Scientist: Our target is FK506-binding protein 1, a prolyl isomerase. The site is an aromatic pocket bordered by loops, and the binder is an antibody Fv.

Target: MSEELPQIEIVQEGDNTTFAKPGDTVTIHYDGKLTNGKEFDSSRKRGKPFTCTVGVGQVIKGWDISLTNNYGKGGANLPKISKGTKAILTIPPNLAYGPRGIPPIIGPNETLVFEVELLGVNGQ

Starting binder: VH: QVQLVQSGAEVKKPGASVKVSCKAFGYTFYGSYFHWVRQAPGQGLEWVGWIFPESGETNYAQKFQGRVTMTRDTSISTAYMELSRLRSDDTAVYYCARTSFLMPRFLIWGQGTMVTVSS VL: DIQMTQSPSSVSASVGDRVTIACRASESISDYLNWYQQRPGKAPQLLIYAADDLASGVPSRFSGSGSGTDFTLTINSLQPEDFATYYCQQDYSASLTFGGGTKLEIK

Modelled complex:
């Protein structure tokens, strides 16, 4: 089990009532960047929000932890993300691609930065 | 709905080449890595390599270096794998599978393409 | 390339049995180990990721364990739908590799 947690900075508060649990489907906009600011992925550029099931390994572990508040377990300095929240997620490499990376775009042991907006949980 | 649809079965003679296609539906073709994995009859899975369509960059397993070429056509959301100088032990089902930055595991697979190499 | 060795290559078991399948990596891969289930004529399906985390929709009778070089898939109380071939796969290195597979047959 990883002992490292992502860092979450809340940029805009959400409704503070609608939260995702493991097994929930979320609808989210995101922009993914390297720590030098280079963008590698964006739902906004594709013109459609991204939908995924969280807490089940469908996405990178840093997202599972961030969006489910560590599978409901919480953590030191780990803010909850509710519907409507805009946040910045800083994902350490062991919660993303580790020593392998995803060449050529993501090198070994890269930290990832995601600007996210949680639009819905289970269609709500 | 997300789907990968592969080209039909191929029968080839030793020494020929084969080119298998994998068309993506339901997702943008960009932001994805397309992997090829093969399985000889009654045998296990063997990773061949991947292509990143945005750049055209590839990474091949050492066993296939010099015989495999992966390409893509971004206008029709299609990835290709070409294997040259075919041998009888290249007979296999060839699967394409998709990963992405957010979804790095093989959750989405094509239906497979049977390639038979016989004299 | 990192070699993945599975054992046994096949196992015969009855419904209700407990089955354990081993996978060994030729070098340490930390917990970057996935397990796939494959039914005949079908593409593989992800069962376990990161050594011990269950994929979406996978029953709790499946469990994974291990870290480093030695990994185990355990199926408690086998069901008829569990008779399939199981593959381990490392995603620690850029050159991905699979184990040779373990065919689980009904006794």
């Amino acid at each position: 089990m990883s002992e490292e947690l992502p860092q979450i900075e809340i940029v805009q508060e959400g409704d503070n009532t609608t939260f995702a649990k493991p097994g929930d489907t979320v609808t989210i906009h995101y922009d993914g960047k390297l720590t030098n600011g280079k963008e590698f992925d964006s739902s906004r550029k594709r013109g459609k929000p991204f939908t995924c099931t969280v807490g089940v390994g469908q996405v990178i572990k840093g997202w599972d932890i961030s969006l489910t508040n560590n599978y409901g377990k919480g953590g030191a300095n780990l803010p909850k993300i509710s519907k409507g929240t805009k946040a910045i997620l800083t994902i350490p490499p062991n919660l993303a691609y580790g020593p392998r990376g995803i060449p050529p775009i993501i090198g070994p042991n890269e930290t990832l930065v995601f600007e996210v907006e949680l639009l819905g949980v289970n269609g709500q | 709905q997300v789907q990968l649809v592969q080209s039909g079965a191929e029968v080839k003679k030793p020494g020929a080449s084969v080119k298998v296609s994998c068309k993506a539906f339901g997702y943008t073709f960009y932001g994805s890595y397309f992997h090829w994995v093969r399985q000889a009859p009654g045998q296990g899975l063997e990773w061949v390599g991947w292509i990143f369509p945005e750049s055209g960059e590839t990474n091949y397993a050492q066993k296939f270096q010099g015989r495999v070429t992966m390409t893509r056509d971004t206008s029709i959301s299609t990835a290709y794998m070409e294997l040259s100088r075919l041998r009888s032990d290249d007979t296999a089902v060839y699967y394409c599978a998709r990963t992405s930055f957010l979804m790095p595991r093989f959750l989405i697979w094509g239906q497979g393409t049977m390639v038979t190499v016989s004299s | 390339d990192i070699q993945m060795t599975q054992s046994p290559s096949s196992v015969s078991a009855s419904v209700g049995d407990r089955v354990t399948i081993a996978c060994r990596a030729s070098e340490s891969i930390s917990d970057y180990l996935n397990w796939y289930q494959q039914r005949p004529g079908k593409a593989p399906q992800l069962l376990i990721y990161a050594a011990d985390d269950l994929a979406s929709g996978v029953p709790s009778r499946f469990s994974g364990s291990g870290s480093g070089t030695d990994f185990t898939l355990t199926i408690n109380s086998l069901q008829p739908e569990d008779f399939a071939t199981y593959y381990c796969q490392q995603d620690y290195s850029a050159s991905l590799t699979f184990g040779g597979g373990t065919k689980l047959e009904i006794k």

Colleague: Structures and binding outcomes here are all computed, not measured. Numbering is sequential along each chain, with HC for heavy and LC for light. Each design builds on the best so far, the incumbent.

Scientist: Does R to Y at HC position 105 make a better or a worse binder?

Colleague: A far worse one, by prediction. The arginine hydrogen-bonds to the backbone of target G57 and V59, which tyrosine probably cannot reproduce. The variant has no reliable pose.

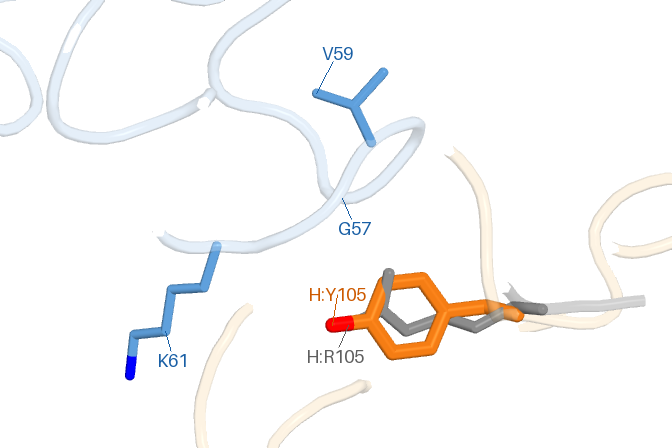
R (gray) to Y (orange) at HC position 105, with target G57, V59 and K61 (blue). Each close-up shows one of several predicted models, with close polar atoms joined by dashes; the description keeps to bonds found in a majority of the models.

Scientist: Take W to M at HC position 50, F to N at HC 101 and A to H at LC 94. Is affinity up or down?

Colleague: Sharply down, the model predicts. HC W50 rests on target P103, LC A94 grazes target R100, and HC F101 nestles among target F40, D41, I102, I105 and I106. Losing aromatic packing may hurt, but the new complex is uncertain and no single swap can be blamed.

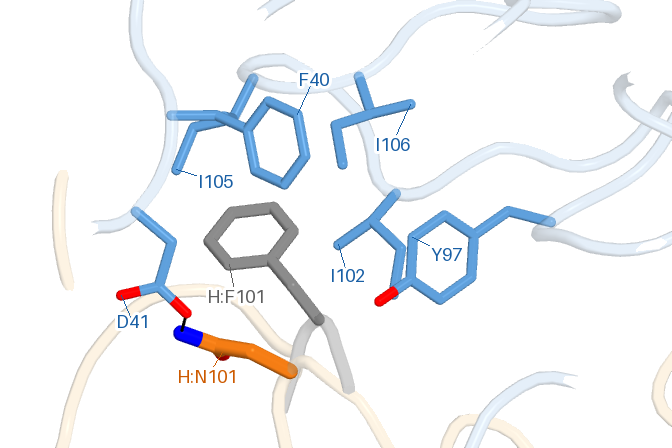
F to N at HC position 101, with target F40, Y97, I102 and I106.

Scientist: Evaluate W to R at HC position 50, L to I at HC 102 and Y to A at LC 49: better, worse or equivalent?

Colleague: Far worse, as modelled. HC L102 occupies the pocket of target Y30, F50, I60, W63 and F114, and LC Y49 bonds to the backbone of target V56 and G57. Both change along with the ring against target P103, and no trustworthy pose shows which matters.

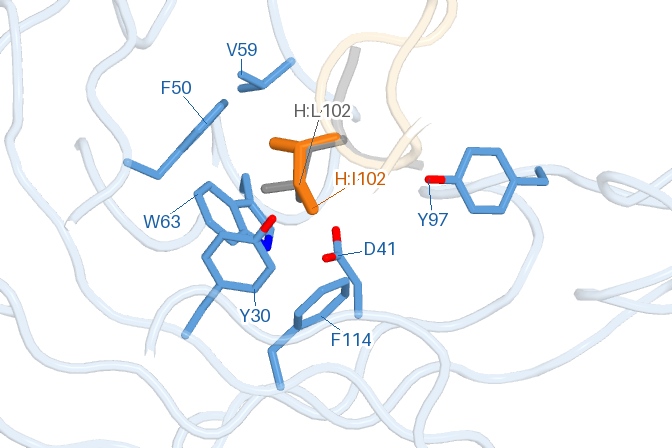
L to I at HC position 102, with target Y30, F50, W63 and F114.

Scientist: Is Y to W at LC position 32 neutral for binding?

Colleague: No, it's predicted to be beneficial, and this becomes the incumbent. Tyrosine meets target P99, while tryptophan also covers N94, Y97 and G98, so the broader ring seems to suit this loop. Backbone hydrogen bonds to target R100 also appear from HC P104, LC D91 and LC Y92.

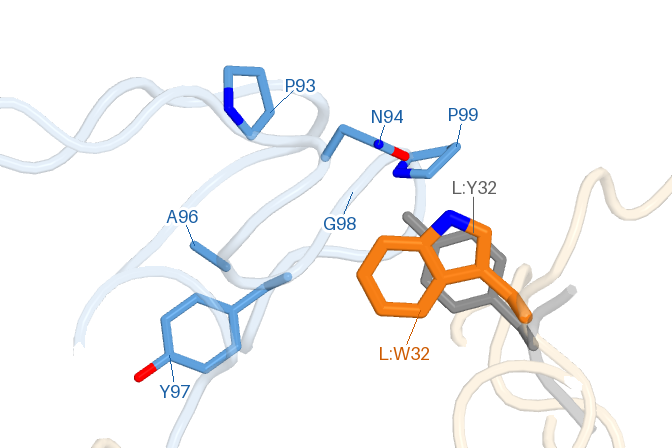
Y to W at LC position 32, with target N94, Y97, G98 and P99.

Scientist: Assume Y to R at LC position 92. Does binding drop?

Colleague: Yes, it's predicted to drop steeply. Tyrosine lies on target P99 and shares a backbone hydrogen bond with target R100. Arginine only brushes them, perhaps repelled by R100's like charge. HC P104 also loses its bond to target R100, and HC R105 its bond to target G57.

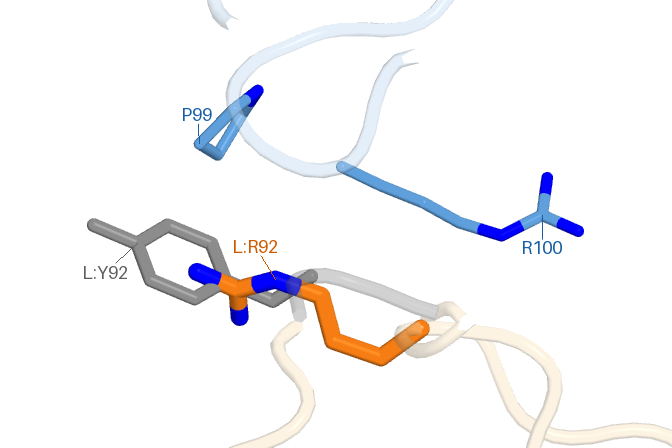
Y to R at LC position 92, with target P99 and R100.

Scientist: Is a design with G to N at HC position 31, Y to F at HC 33 and L to I at HC 102 stronger than the incumbent?

Colleague: Yes, it's computed to be stronger, and all three carry forward. HC N31 settles against target R46, which glycine hardly reaches. HC F33 trades a hydrogen bond to target P103 for packing on target I105. HC I102 meets target V59 instead of I60, keeping its backbone bond to the latter. Better nonpolar fit may outweigh some lost bonds to target R100, but no swap earns individual credit.

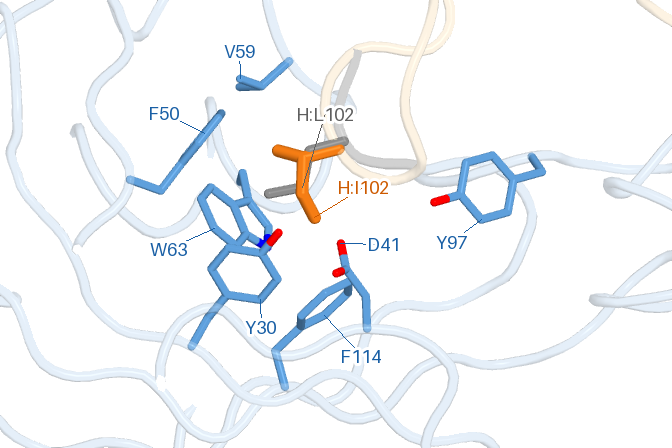
L to I at HC position 102, with target F50, V59, W63 and F114.

Scientist: Would F to T at HC position 101 leave the binder better or worse?

Colleague: Much worse, in the prediction. Threonine still touches target F40 and hydrogen-bonds to D41, but loses target I102, I105 and I106 and the backbone bond to Y97. A small polar group apparently cannot fill this greasy space.

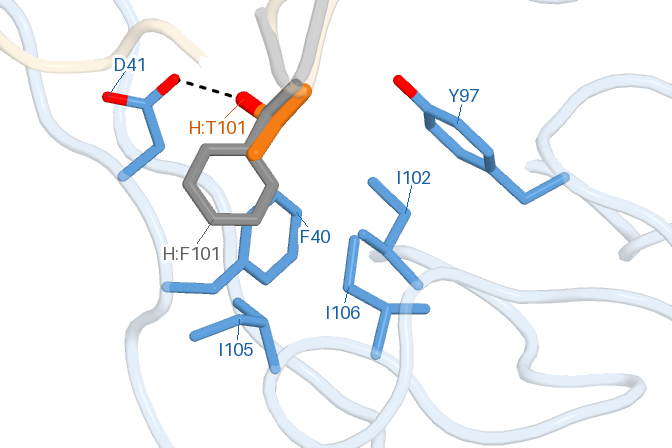
F to T at HC position 101, with target F40, D41, I105 and I106.

Scientist: Which way do F to M at HC position 101, R to A at HC 105 and S to L at LC 93 push affinity?

Colleague: Far down, by computation. LC S93 only skims target R100, so I suspect losing the HC F101 ring or the HC R105 hydrogen bonds. There is no dependable structure to check that against.

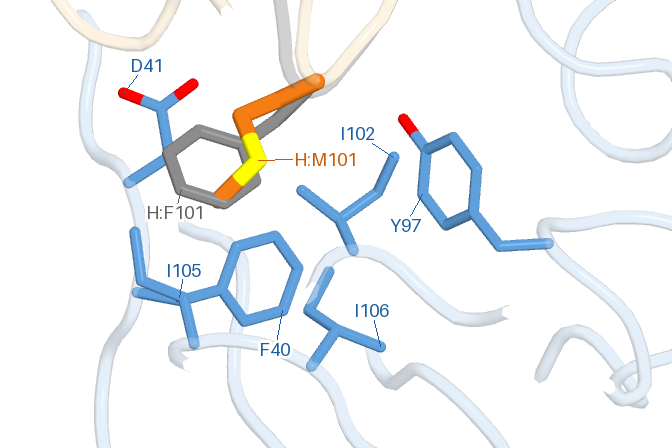
F to M at HC position 101, with target F40, Y97, I102 and I105.

Scientist: How does N to K at HC position 31 rate: better, worse or equivalent?

Colleague: About equivalent, as predicted, so asparagine stays. Packing against target R46 gives way to a hydrogen bond with the backbone of target F40, plausibly an even trade.

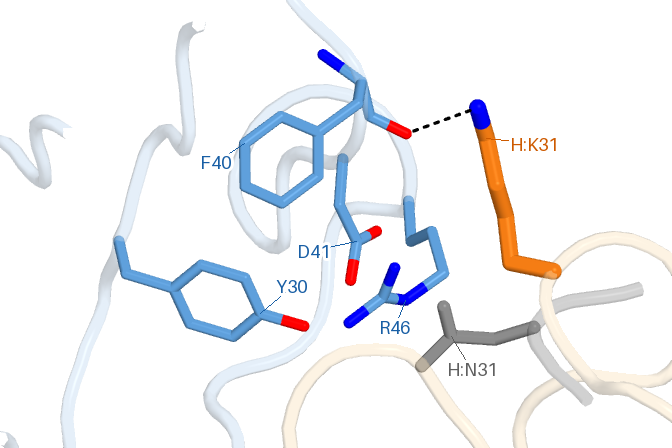
N to K at HC position 31, with target F40, D41 and R46.

Scientist: Is N to P at HC position 31 a neutral swap?

Colleague: No, it's predicted to be detrimental. Proline keeps target R46 and adds D41, and nearby HC residues gain packing too, so the contacts don't explain it. Proline might strain the loop.

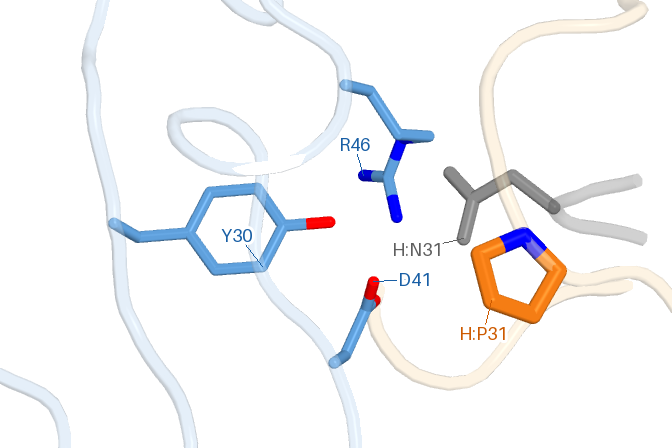
N to P at HC position 31, with target Y30, D41 and R46.

Scientist: Suppose A to P at LC position 94. Does binding fall?

Colleague: No, it's expected to stay about level, and alanine remains. Both residues touch target P103, and proline's added contact with target R100 seems to bring little.

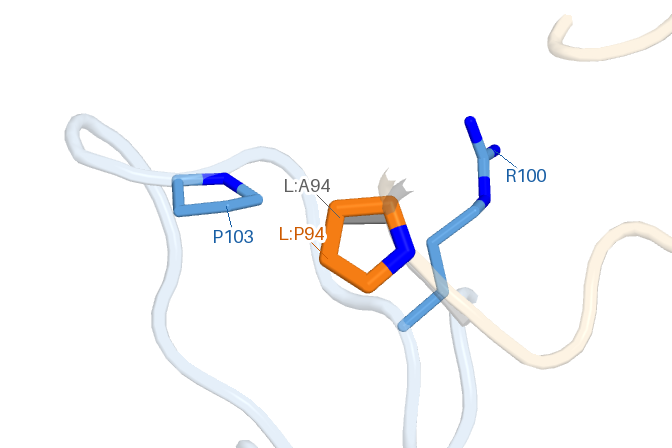
A to P at LC position 94, with target R100 and P103.

Scientist: Do Y to F at HC position 30, P to G at HC 104 and L to M at LC 54 give a stronger binder than the incumbent?

Colleague: No, a far weaker one is predicted. HC Y30 and LC L54 scarcely reach the target, whereas HC P104 sits against target I60 and Y97. Glycine could remove that packing and loosen the loop, though the swaps are combined and the pose is unresolved.

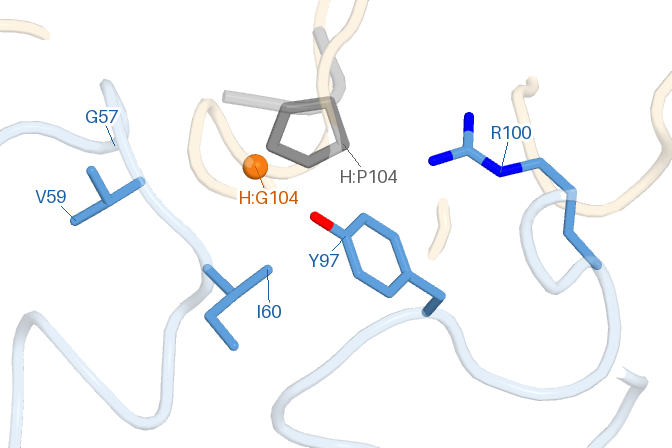
P to G at HC position 104, with target V59, I60 and Y97.

Scientist: Does W to Y at LC position 32 make the binder better or worse?

Colleague: Worse, the model says, so tryptophan stays. Tyrosine keeps target G98 and P99 but loses N94 and Y97, again suggesting that ring area matters here.

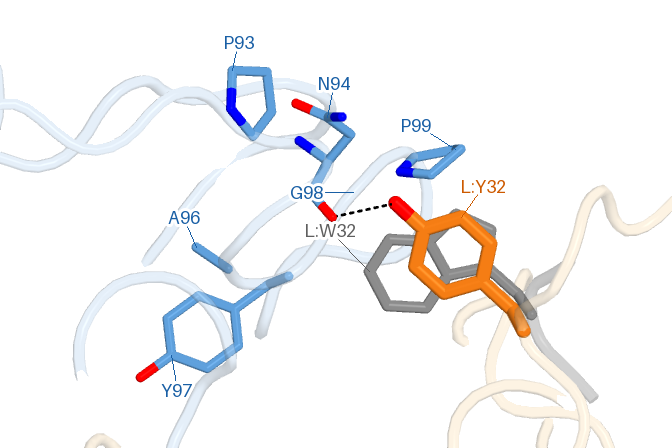
W to Y at LC position 32, with target N94, Y97, G98 and P99.

Scientist: Does A to Y at LC position 55 move affinity up or down?

Colleague: Up, by prediction, giving a new incumbent. Alanine only grazes target V56, while tyrosine lies against target G57, and LC Y49 gains contact with target K61. Glycine's exposed backbone probably offers the ring a flat surface.

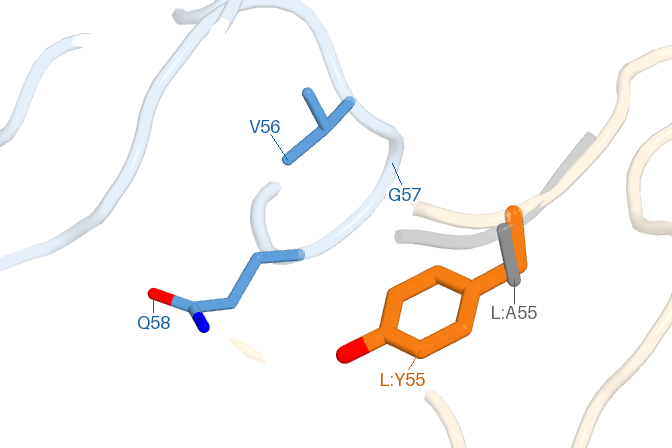
A to Y at LC position 55, with target V56, G57 and Q58.

Scientist: Evaluate F to N at HC position 101 alone: better, worse or equivalent?

Colleague: Far worse, as computed, with no convincing pose. Small, polar asparagine presumably cannot replace the ring against target F40 and the surrounding isoleucines, echoing threonine.

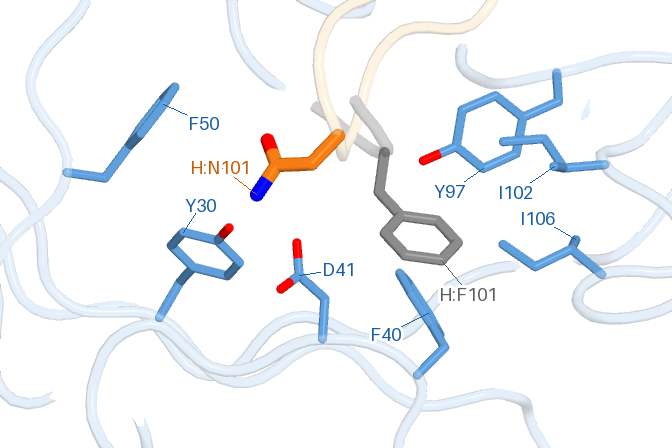
F to N at HC position 101, laid onto the earlier design's pose, with target F40, Y97, I102 and I106.

Scientist: Which design is best overall?

Colleague: The one carrying HC N31, F33 and I102 with LC W32 and Y55. Its interface is confidently modelled, and it is predicted to bind far better than the start.

Final binder: VH: QVQLVQSGAEVKKPGASVKVSCKAFGYTFYNSFFHWVRQAPGQGLEWVGWIFPESGETNYAQKFQGRVTMTRDTSISTAYMELSRLRSDDTAVYYCARTSFIMPRFLIWGQGTMVTVSS VL: DIQMTQSPSSVSASVGDRVTIACRASESISDWLNWYQQRPGKAPQLLIYAADDLYSGVPSRFSGSGSGTDFTLTINSLQPEDFATYYCQQDYSASLTFGGGTKLEIK

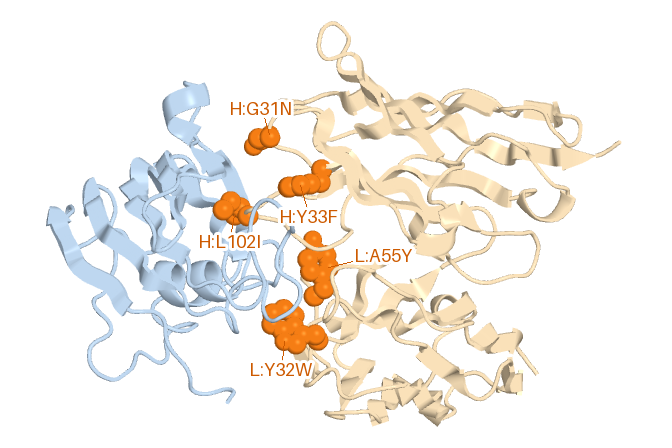
The final complex, with the target pale blue, the binder pale orange and side chains that differ from the start as orange spheres.

Scientist: So what does this target want from a binder?

Colleague: The predictions favor a hydrophobic HC loop in the pocket: phenylalanine at 101, a branched aliphatic residue at 102 and probably proline at 104, with arginine at 105 bonding to target backbone. Around it they favor LC aromatics: tryptophan at 32 and tyrosine at 92 against target P99, and tyrosine at 55 against target G57. HC N31, F33 and I102 are supported only as a group.

They tolerate lysine at HC 31 and proline at LC 94. They disfavor small polar residues at HC 101, tyrosine at HC 105, proline at HC 31, and arginine at LC 92 beside target R100.